User: How does this starting minibinder sit on its target, the bacterial RsbT co-antagonist protein RsbRD N-terminal domain-containing protein?

Starting design: MNVLRALMRLSPAEEDGLIEFVRRRPDSPRIPKVLRVLSESKNPAVLAFVREARPEHEARRRRRR

Target: MISISIINTLRENHDEVIRRWLEGMHGCIAEDFEEMMLTPMGNGVANKLFGYAVEFLGAEAYEELEVLHKVQAAARDASYRRAAVGFGLTDIVVTALSFRKALNETLINHVTPSSAEDSSNLLAAVLALNRFGDTMVSGDIAGFFACRDFTDSGGEAAA

Predicted structure:
């Protein structure tokens, strides 16, 4: 179980996570995609995923899959919408990787372990956030290809 | 039931964000696809926006030639 002090540290530094995320994307994705990420289409999803990251760190073992299913679904739905407006999979995934990096860097910047137990607790949290990040990317891939499959099956013509 | 409707639902805030994008970046190459996505909305106000924005976007493209 992840230490409550680590969970609270992440929760209290939401704005730093968002700032690090936006900084990490700058110059790495298409300019108009970056601009769209500043709208509720981008930052609303980031806020939802931040809440799920905090929820996942606080989850008991029997709850973990349920939380990860919510993470995957949110990422899938967002990726589908982004693919629908013409953004490529690489830019979509870079967004997710930048978010995972922002979560980890924020936590490491604010946690100073003073014992072997503290170090083990921080490592466990970083490993949990990596599982969270893997799930986000899985959702991104699923959503992107769901959009392409819809287009390939003639969904455009049906409209 | 439309497959797009079953797979994707934009919240009102997401729709508003895309409308804002169209207004702030009227020359973006993303506009045709953004307007297509907005045209699937169930909100009459969003559909009215799309009806007005399409001819304005076309007029802008013609002036650039």
């Amino acid at each position: 179980m992840i230490s409550i002090s680590i969970i609270n540290t992440l929760r209290e530094n939401h704005d730093e996570v968002i700032r690090r995320w936006l900084e990490g994307m700058h110059g790495c994705i298409a300019e108009d995609f970056e601009e769209m990420m500043l709208t509720p289409m981008g930052n609303g999803v980031a806020n939802k995923l931040f809440g799920y990251a905090v929820e996942f760190l606080g989850a008991e073992a029997y709850e973990e899959l349920e939380v990860l299913h919510k993470v995957q679904a949110a990422a899938r739905d967002a990726s589908y919408r982004r693919a629908a407006v013409g953004f490529g999979l690489t830019d979509i995934v870079v967004t997710a990787l930048s978010f995972r990096k922002a979560l980890n860097e924020t936590l490491i910047n604010h946690v100073t372990p003073s014992s072997a137990e503290d170090s083990s607790n921080l490592l466990a949290a970083v490993l949990a956030l990596n599982r969270f990040g893997d799930t986000m990317v899985s959702g991104d891939i699923a959503g992107f290809f769901a959009c392409r499959d819809f287009t390939d099956s003639g969904g455009e013509a049906a409209a | 039931m439309n497959v797009l409707r079953a797979l994707m639902r934009l919240s009102p805030a997401e729709e508003d964000g895309l409308i804002e994008f169209v207004r702030r970046r009227p020359d973006s190459p993303r506009i045709p696809k953004v307007l297509r996505v907005l045209s699937e909305s169930k909100n009459p106000a969003v559909l009215a926006f799309v009806r007005e924005a399409r001819p304005e976007h076309e007029a802008r493209r013609r002036r650039r030639r």

Advisor: All structures and binding effects here are computed, not measured. The binder's first helix lays L4, L7 and L8's precursor, M8, against target Y80. On its second, E14 pairs with target R81, while L18 and F21 cover target M36. On its third, R30 pairs with target D32, and K33, V34 and V37 gather around target V85.

User: What does E14W/L18V/P29N/R30F do to the binder?

Advisor: E14 and R30 form salt bridges, L18 contacts target M36 and M41, and P29 grazes target D32. Predicted binding is far weaker, with no reliable pose. Losing two charged residues and shrinking a hydrophobic one may remove too much at once.

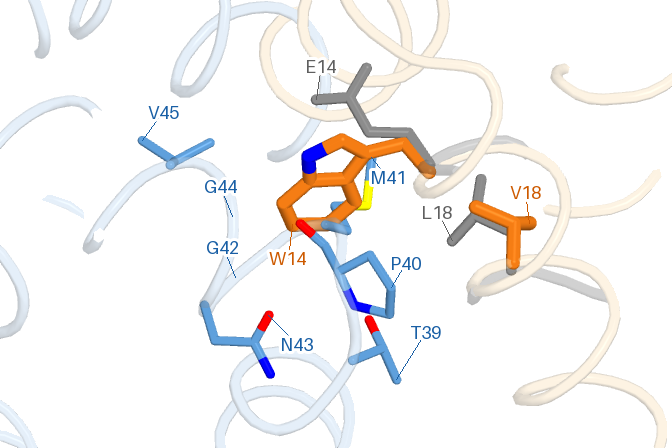
E14W/L18V overlaid on the earlier pose near target P40 and M41, with old side chains gray, new ones orange and target residues blue. Throughout, dashed lines are the polar contacts of just the one model drawn; the text counts only contacts that most of the models share.

User: And M1S/M8L/E20R/E52A?

Advisor: Only M8 has a steady partner, target Y80. The variant is predicted to bind better and becomes the working design. L8 keeps that contact, S1 brushes target F150, and R20 skims target L38, T39 and P40. Removing negative charge may suit this partly acidic site, though no substitution is isolated.

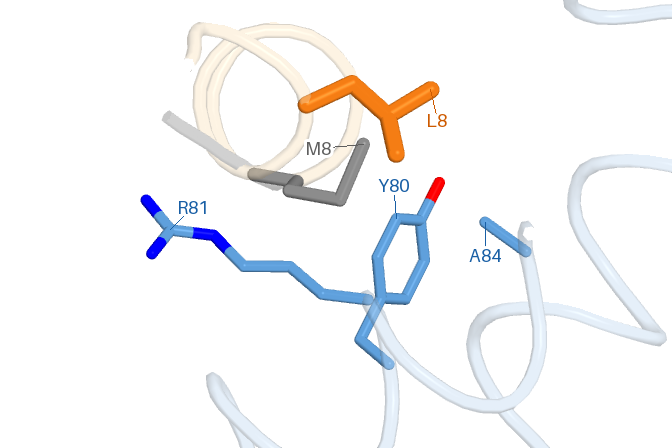
M8L beside target Y80, R81 and A84.

User: What about A13E/K33N?

Advisor: A13 lightly touches target P40, and K33 rests on target V85. The pair is predicted to boost binding and is carried forward. E13 remains peripheral, while N33 contacts target V85 and G86 and hydrogen-bonds to the target's A84 backbone. Binder L8 also reaches target R81 and A84, suggesting a closer fit.

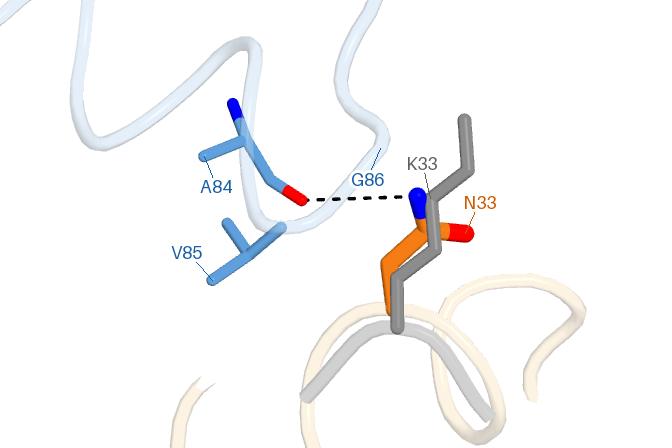
K33N beside target A84, V85 and G86.

User: How does L4A/E13A fare?

Advisor: L4 lies against target Y80 and F150, and E13 grazes target P40. The predicted effect is negative. A4 keeps only target Y80, and A13 settles on target P40. Binder L8's added contacts and N33's hydrogen bond disappear, possibly reflecting looser seating.

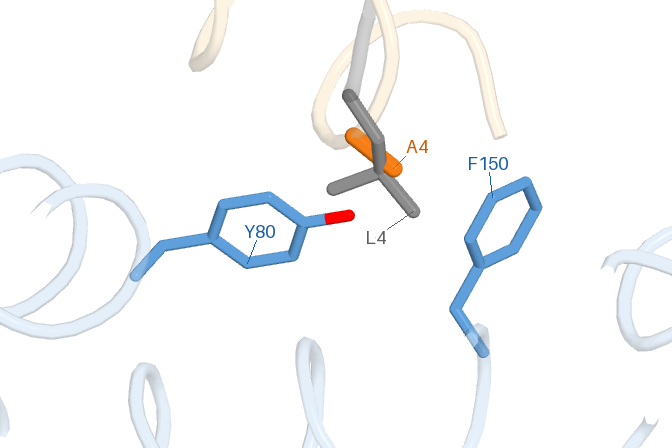
L4A beside target Y80 and F150.

User: What happens with L4F/E14A?

Advisor: L4 meets those two aromatic rings, while E14 contacts target P40, M41 and R81. This comes out far behind in the prediction. F4 touches target Y80 and A146, but A14 hardly reaches target P40, and binder L18 loses target M41. Alanine is probably too short at position 14.

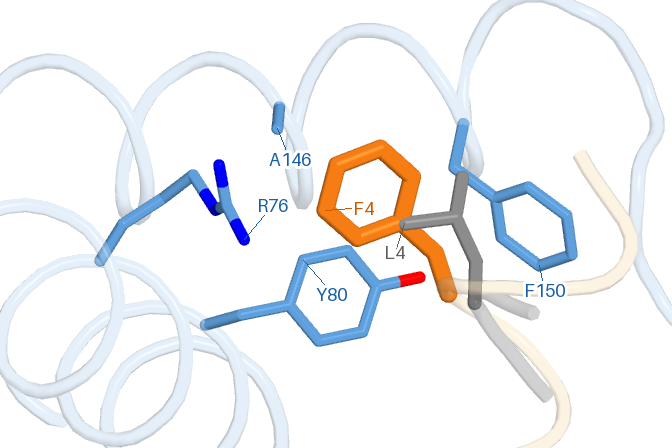
L4F among target R76, Y80, A146 and F150.

User: And E14I/R30L?

Advisor: Both original residues form salt bridges, and R30 also hydrogen-bonds to the target's G86 backbone. The pair is predicted to diminish binding sharply, leaving no dependable pose. Shorter, nonpolar side chains plausibly lack the reach and polarity these positions need.

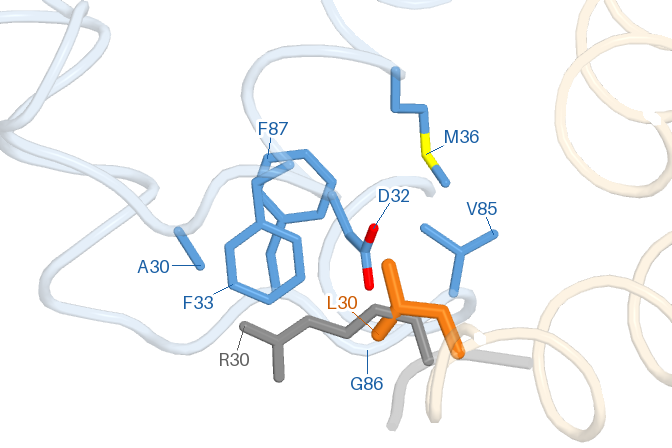
R30L near target D32, G86 and F87.

User: What about L4A/N33D?

Advisor: L4 touches target Y80 and F150, and N33 bonds to the target's A84 backbone. Predicted binding is much weaker. A4 retains target F150, and D33 stays on target V85 and G86 without the hydrogen bond. Aspartate cannot donate one to a backbone carbonyl, and its charge may be unwelcome there.

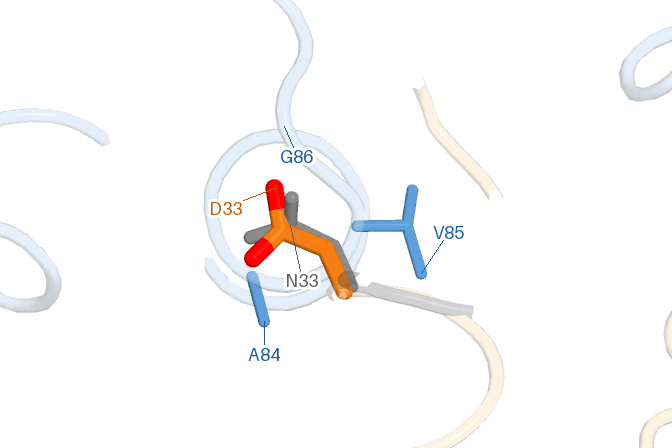
N33D beside target A84, V85 and G86.

User: How does S1P/L8V/R20Y/R25N compare?

Advisor: S1 and R20 make glancing contacts, L8 spans target Y80, R81 and A84, and R25 pairs with target E31. The predicted effect is strongly negative. P1, V8 and Y20 have no steady partners, and N25 touches only target E35. Valine's shorter reach and the lost positive charge may both contribute.

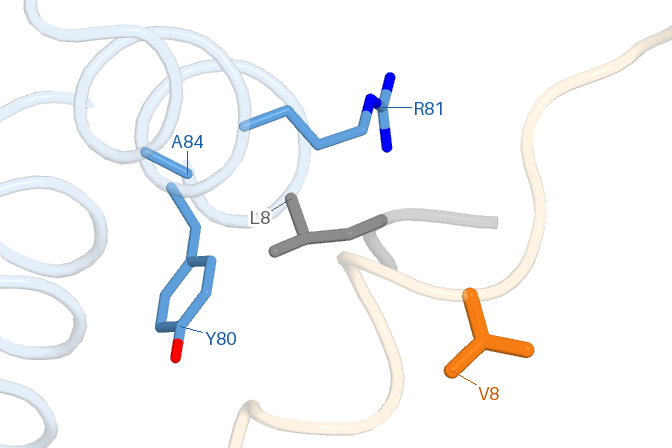
L8V near target Y80, R81 and A84.

User: And L4A/S39G/N43D/R63A?

Advisor: Only L4 steadily contacts the target, at Y80 and F150. The variant is predicted to bind worse. A4 keeps both partners, but binder L8 loses contacts and N33 loses its hydrogen bond. Glycine might loosen the third helix, though the cause is unclear.

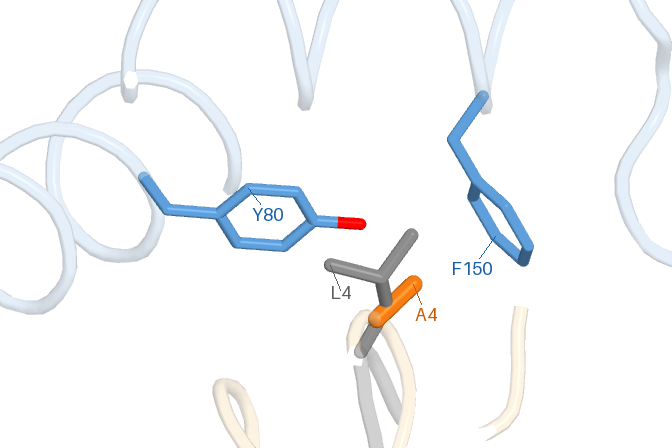
L4A with target Y80 and F150.

User: What does L18I/R25Y/R30N/N33D do?

Advisor: L18 covers target M36 and M41, the arginines pair with target E31 and D32, and N33 bonds to target A84. It falls far behind in the prediction, with no trustworthy placement. Removing two positive charges and adding a negative one probably suits the acidic patch poorly.

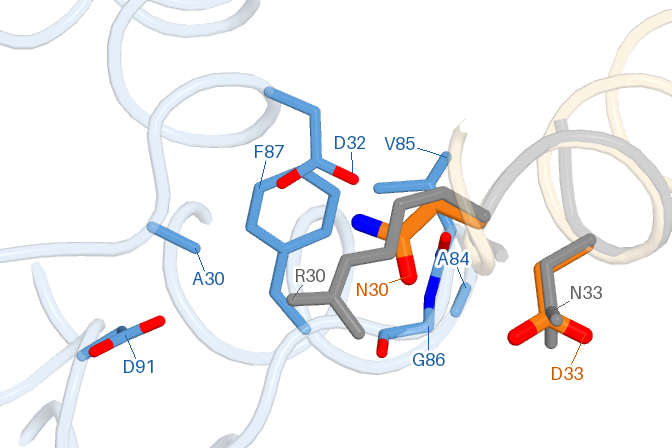
R30N/N33D overlaid on the earlier pose near target D32, A84 and G86.

User: What about L4F/L18Y/F21V/R24A?

Advisor: L4 meets the target's aromatic pair and L18 its methionines; F21 spans target D32, E35 and M36, and R24 pairs with target E35. Predicted binding is far weaker. F4 keeps its partners, but Y18 trades target M41 for V85, V21 loses target D32, and A24 forms no salt bridge. The second helix likely fits less well.

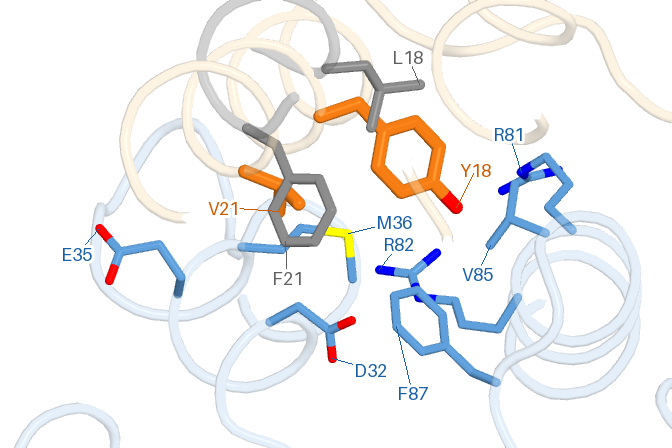
F21V/L18Y near target D32, E35, M36 and V85.

User: And L7A/E13M/R24E/R25K?

Advisor: L7 rests on target D77 and Y80, E13 skims target P40, and the arginines pair with target E35 and E31. These substitutions are predicted to diminish binding greatly, and no clear pose emerges. Alanine may leave a gap, while E24 could repel target E35.

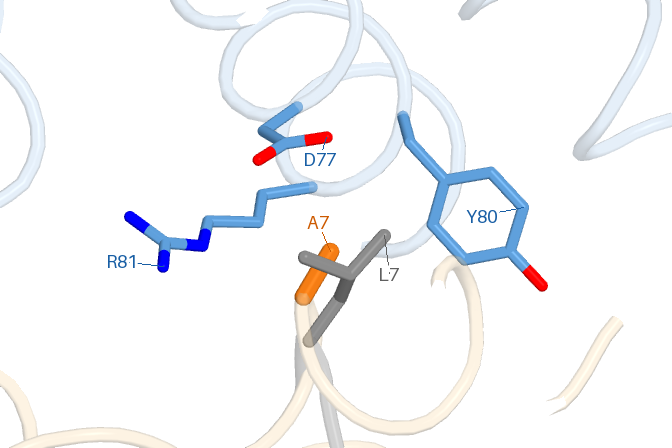
L7A near target D77, Y80 and R81.

User: How does L7M/G17P fare?

Advisor: Besides its side-chain contacts, L7 has a backbone hydrogen bond to target R81; G17 grazes target T39 and P40. The variant is predicted to bind much worse. M7 preserves leucine's contacts, P17 presses on target T39, and binder E14 loses target P40. Proline may distort the second helix.

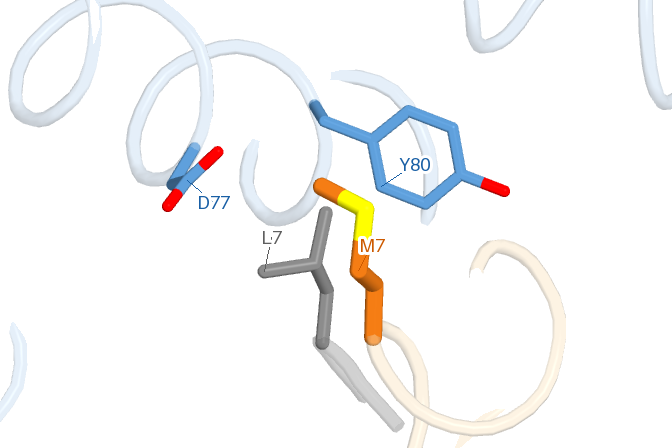
L7M beside target D77 and Y80.

User: What happens with G17Q/F21R?

Advisor: G17 sits near target T39 and P40, and F21 covers target D32, E35 and M36. The predicted effect is heavily negative, with no reliable pose. Glutamine may crowd a tight spot, and arginine may replace the ring's packing poorly despite the nearby acids.

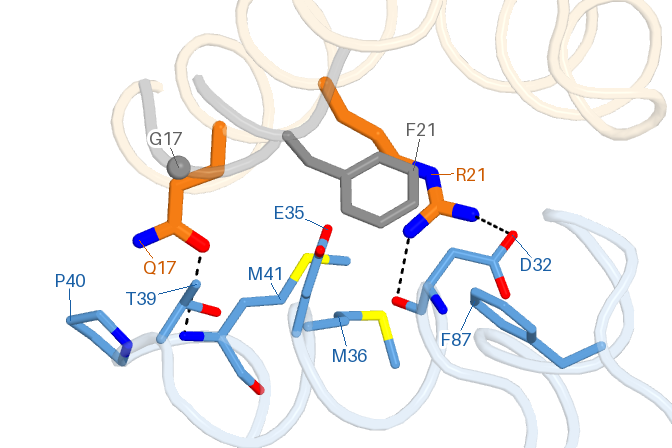
F21R/G17Q near target D32, E35, M36, T39 and P40.

User: And L7V/F21Y/P29K/N33Q?

Advisor: L7 contacts target D77 and Y80, F21 and more faintly P29 meet target D32, and N33 bonds to target A84. This comes out far behind in the prediction. V7 and K29 keep their contacts, but Y21 loses target D32, Q33 lacks the hydrogen bond, and binder R24 and R25 lose their salt bridges. Even conservative substitutions may together shift the interface.

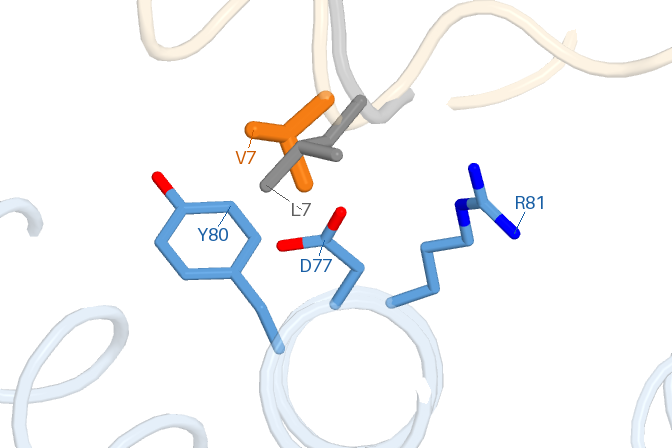
L7V beside target D77, Y80 and R81.

User: What about E13Y/R30Q?

Advisor: E13 brushes target P40, while R30 engages target D32, G86 and F87. Predicted binding is much weaker. Y13 rests on target P40, and Q30 touches target F33, M36 and G86 without arginine's salt bridge or hydrogen bond. Losing positive charge beside an acid is a plausible cause.

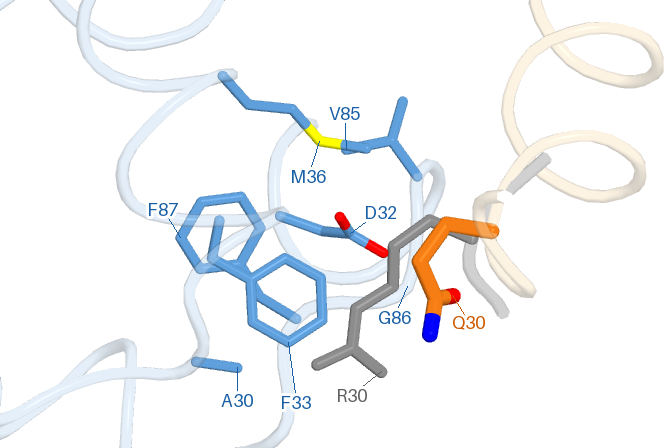
R30Q among target D32, F33, M36 and G86.

User: How does E13A/K42G compare?

Advisor: E13 only skims target P40, and K42 sits in a loop with no steady target partner. The pair is predicted to diminish binding. A13 lies against target P40, and binder N33 loses its hydrogen bond. Contacts at the substituted positions do not explain the decline.

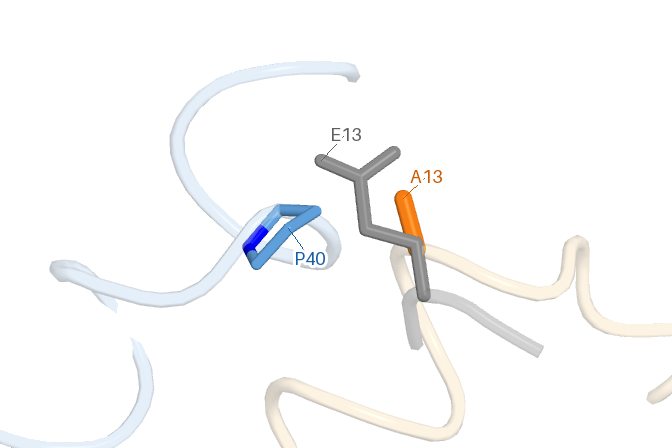
E13A beside target P40.

User: And L10E/L18H/R24Q/R36E?

Advisor: L10 and R36 graze target R81 and A84 respectively, L18 covers the target's methionines, and R24 pairs with target E35. The variant is predicted to bind far worse, without a dependable pose. A polar group in the methionine patch and extra negative charge could both hurt.

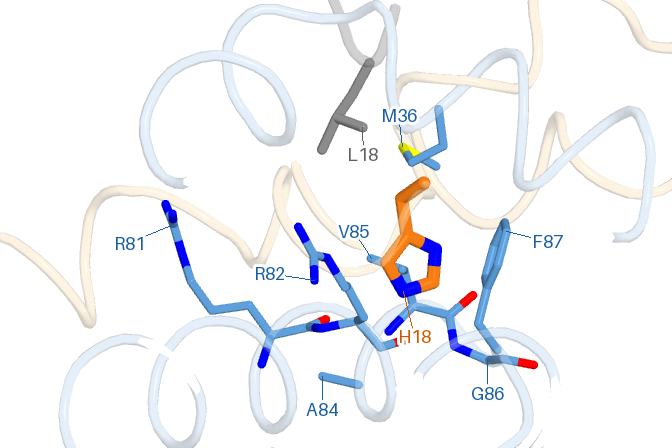
L18H overlaid on the earlier pose near target M36, R81 and V85.

User: What does V3E/L4A/E15N/E40Y do?

Advisor: Of these, only L4 has steady partners, target Y80 and F150. The variant comes out ahead in the prediction and becomes the working design. A4 keeps target F150, Y40 reaches target A158, and E3 and N15 make no steady contact. Binder L10 gains target M41, and R30 gains target F33 and M36. That packing may outweigh the loss of binder L18's contact with target M36 and of the salt bridges to target R81 and E31. No single substitution can take the credit, especially as L4A also appears in weaker variants.

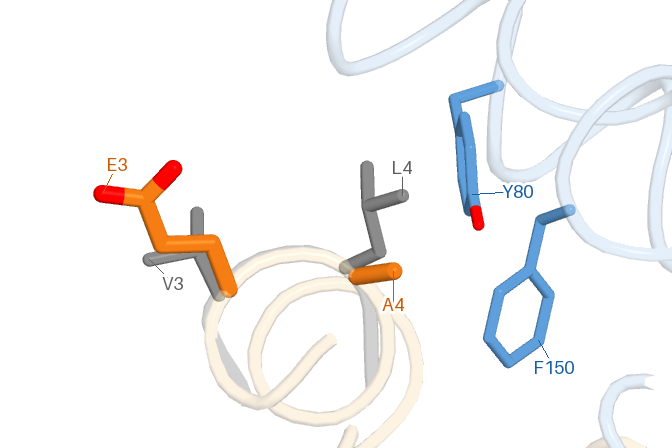
L4A/V3E near target Y80 and F150.

User: Which design is best overall, and what does this target want?

Advisor: The latest working design is best, with a confidently modelled interface and far stronger predicted binding than the start. It carries M1S/V3E/L4A/M8L/A13E/E15N/E20R/K33N/E40Y/E52A.

Final design: SNEARALLRLSPEENDGLIRFVRRRPDSPRIPNVLRVLSYSKNPAVLAFVRAARPEHEARRRRRR

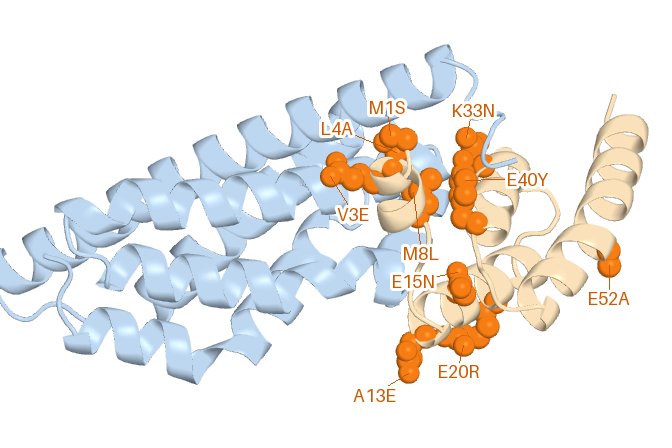
The final complex, with the target pale blue, the binder pale orange and side chains that differ from the start as orange spheres.

The predictions favor broad hydrophobic coverage: binder L7 and L8 on target Y80, L10 and L18 on target M41, F21 on target M36, and V34 and V37 on target V85. Binder position 4 can be small in some combinations, and tyrosine at 40 extends the interface.

Among polar binder residues, they favor glutamate at 14 beside target P40 and M41, neutral asparagine at 33 beside target V85 and G86, and arginines at 24, 25 and 30 near the target's acidic E31, D32 and E35. These side chains seem to matter for packing as well as polarity, since not every salt bridge or hydrogen bond persists.

The predictions disfavor variants that strip those arginines, replace binder E14, L18 or F21, shorten L7 or L8, or put proline at 17 or aspartate at 33. Because every variant combines substitutions, each of these preferences is an inference.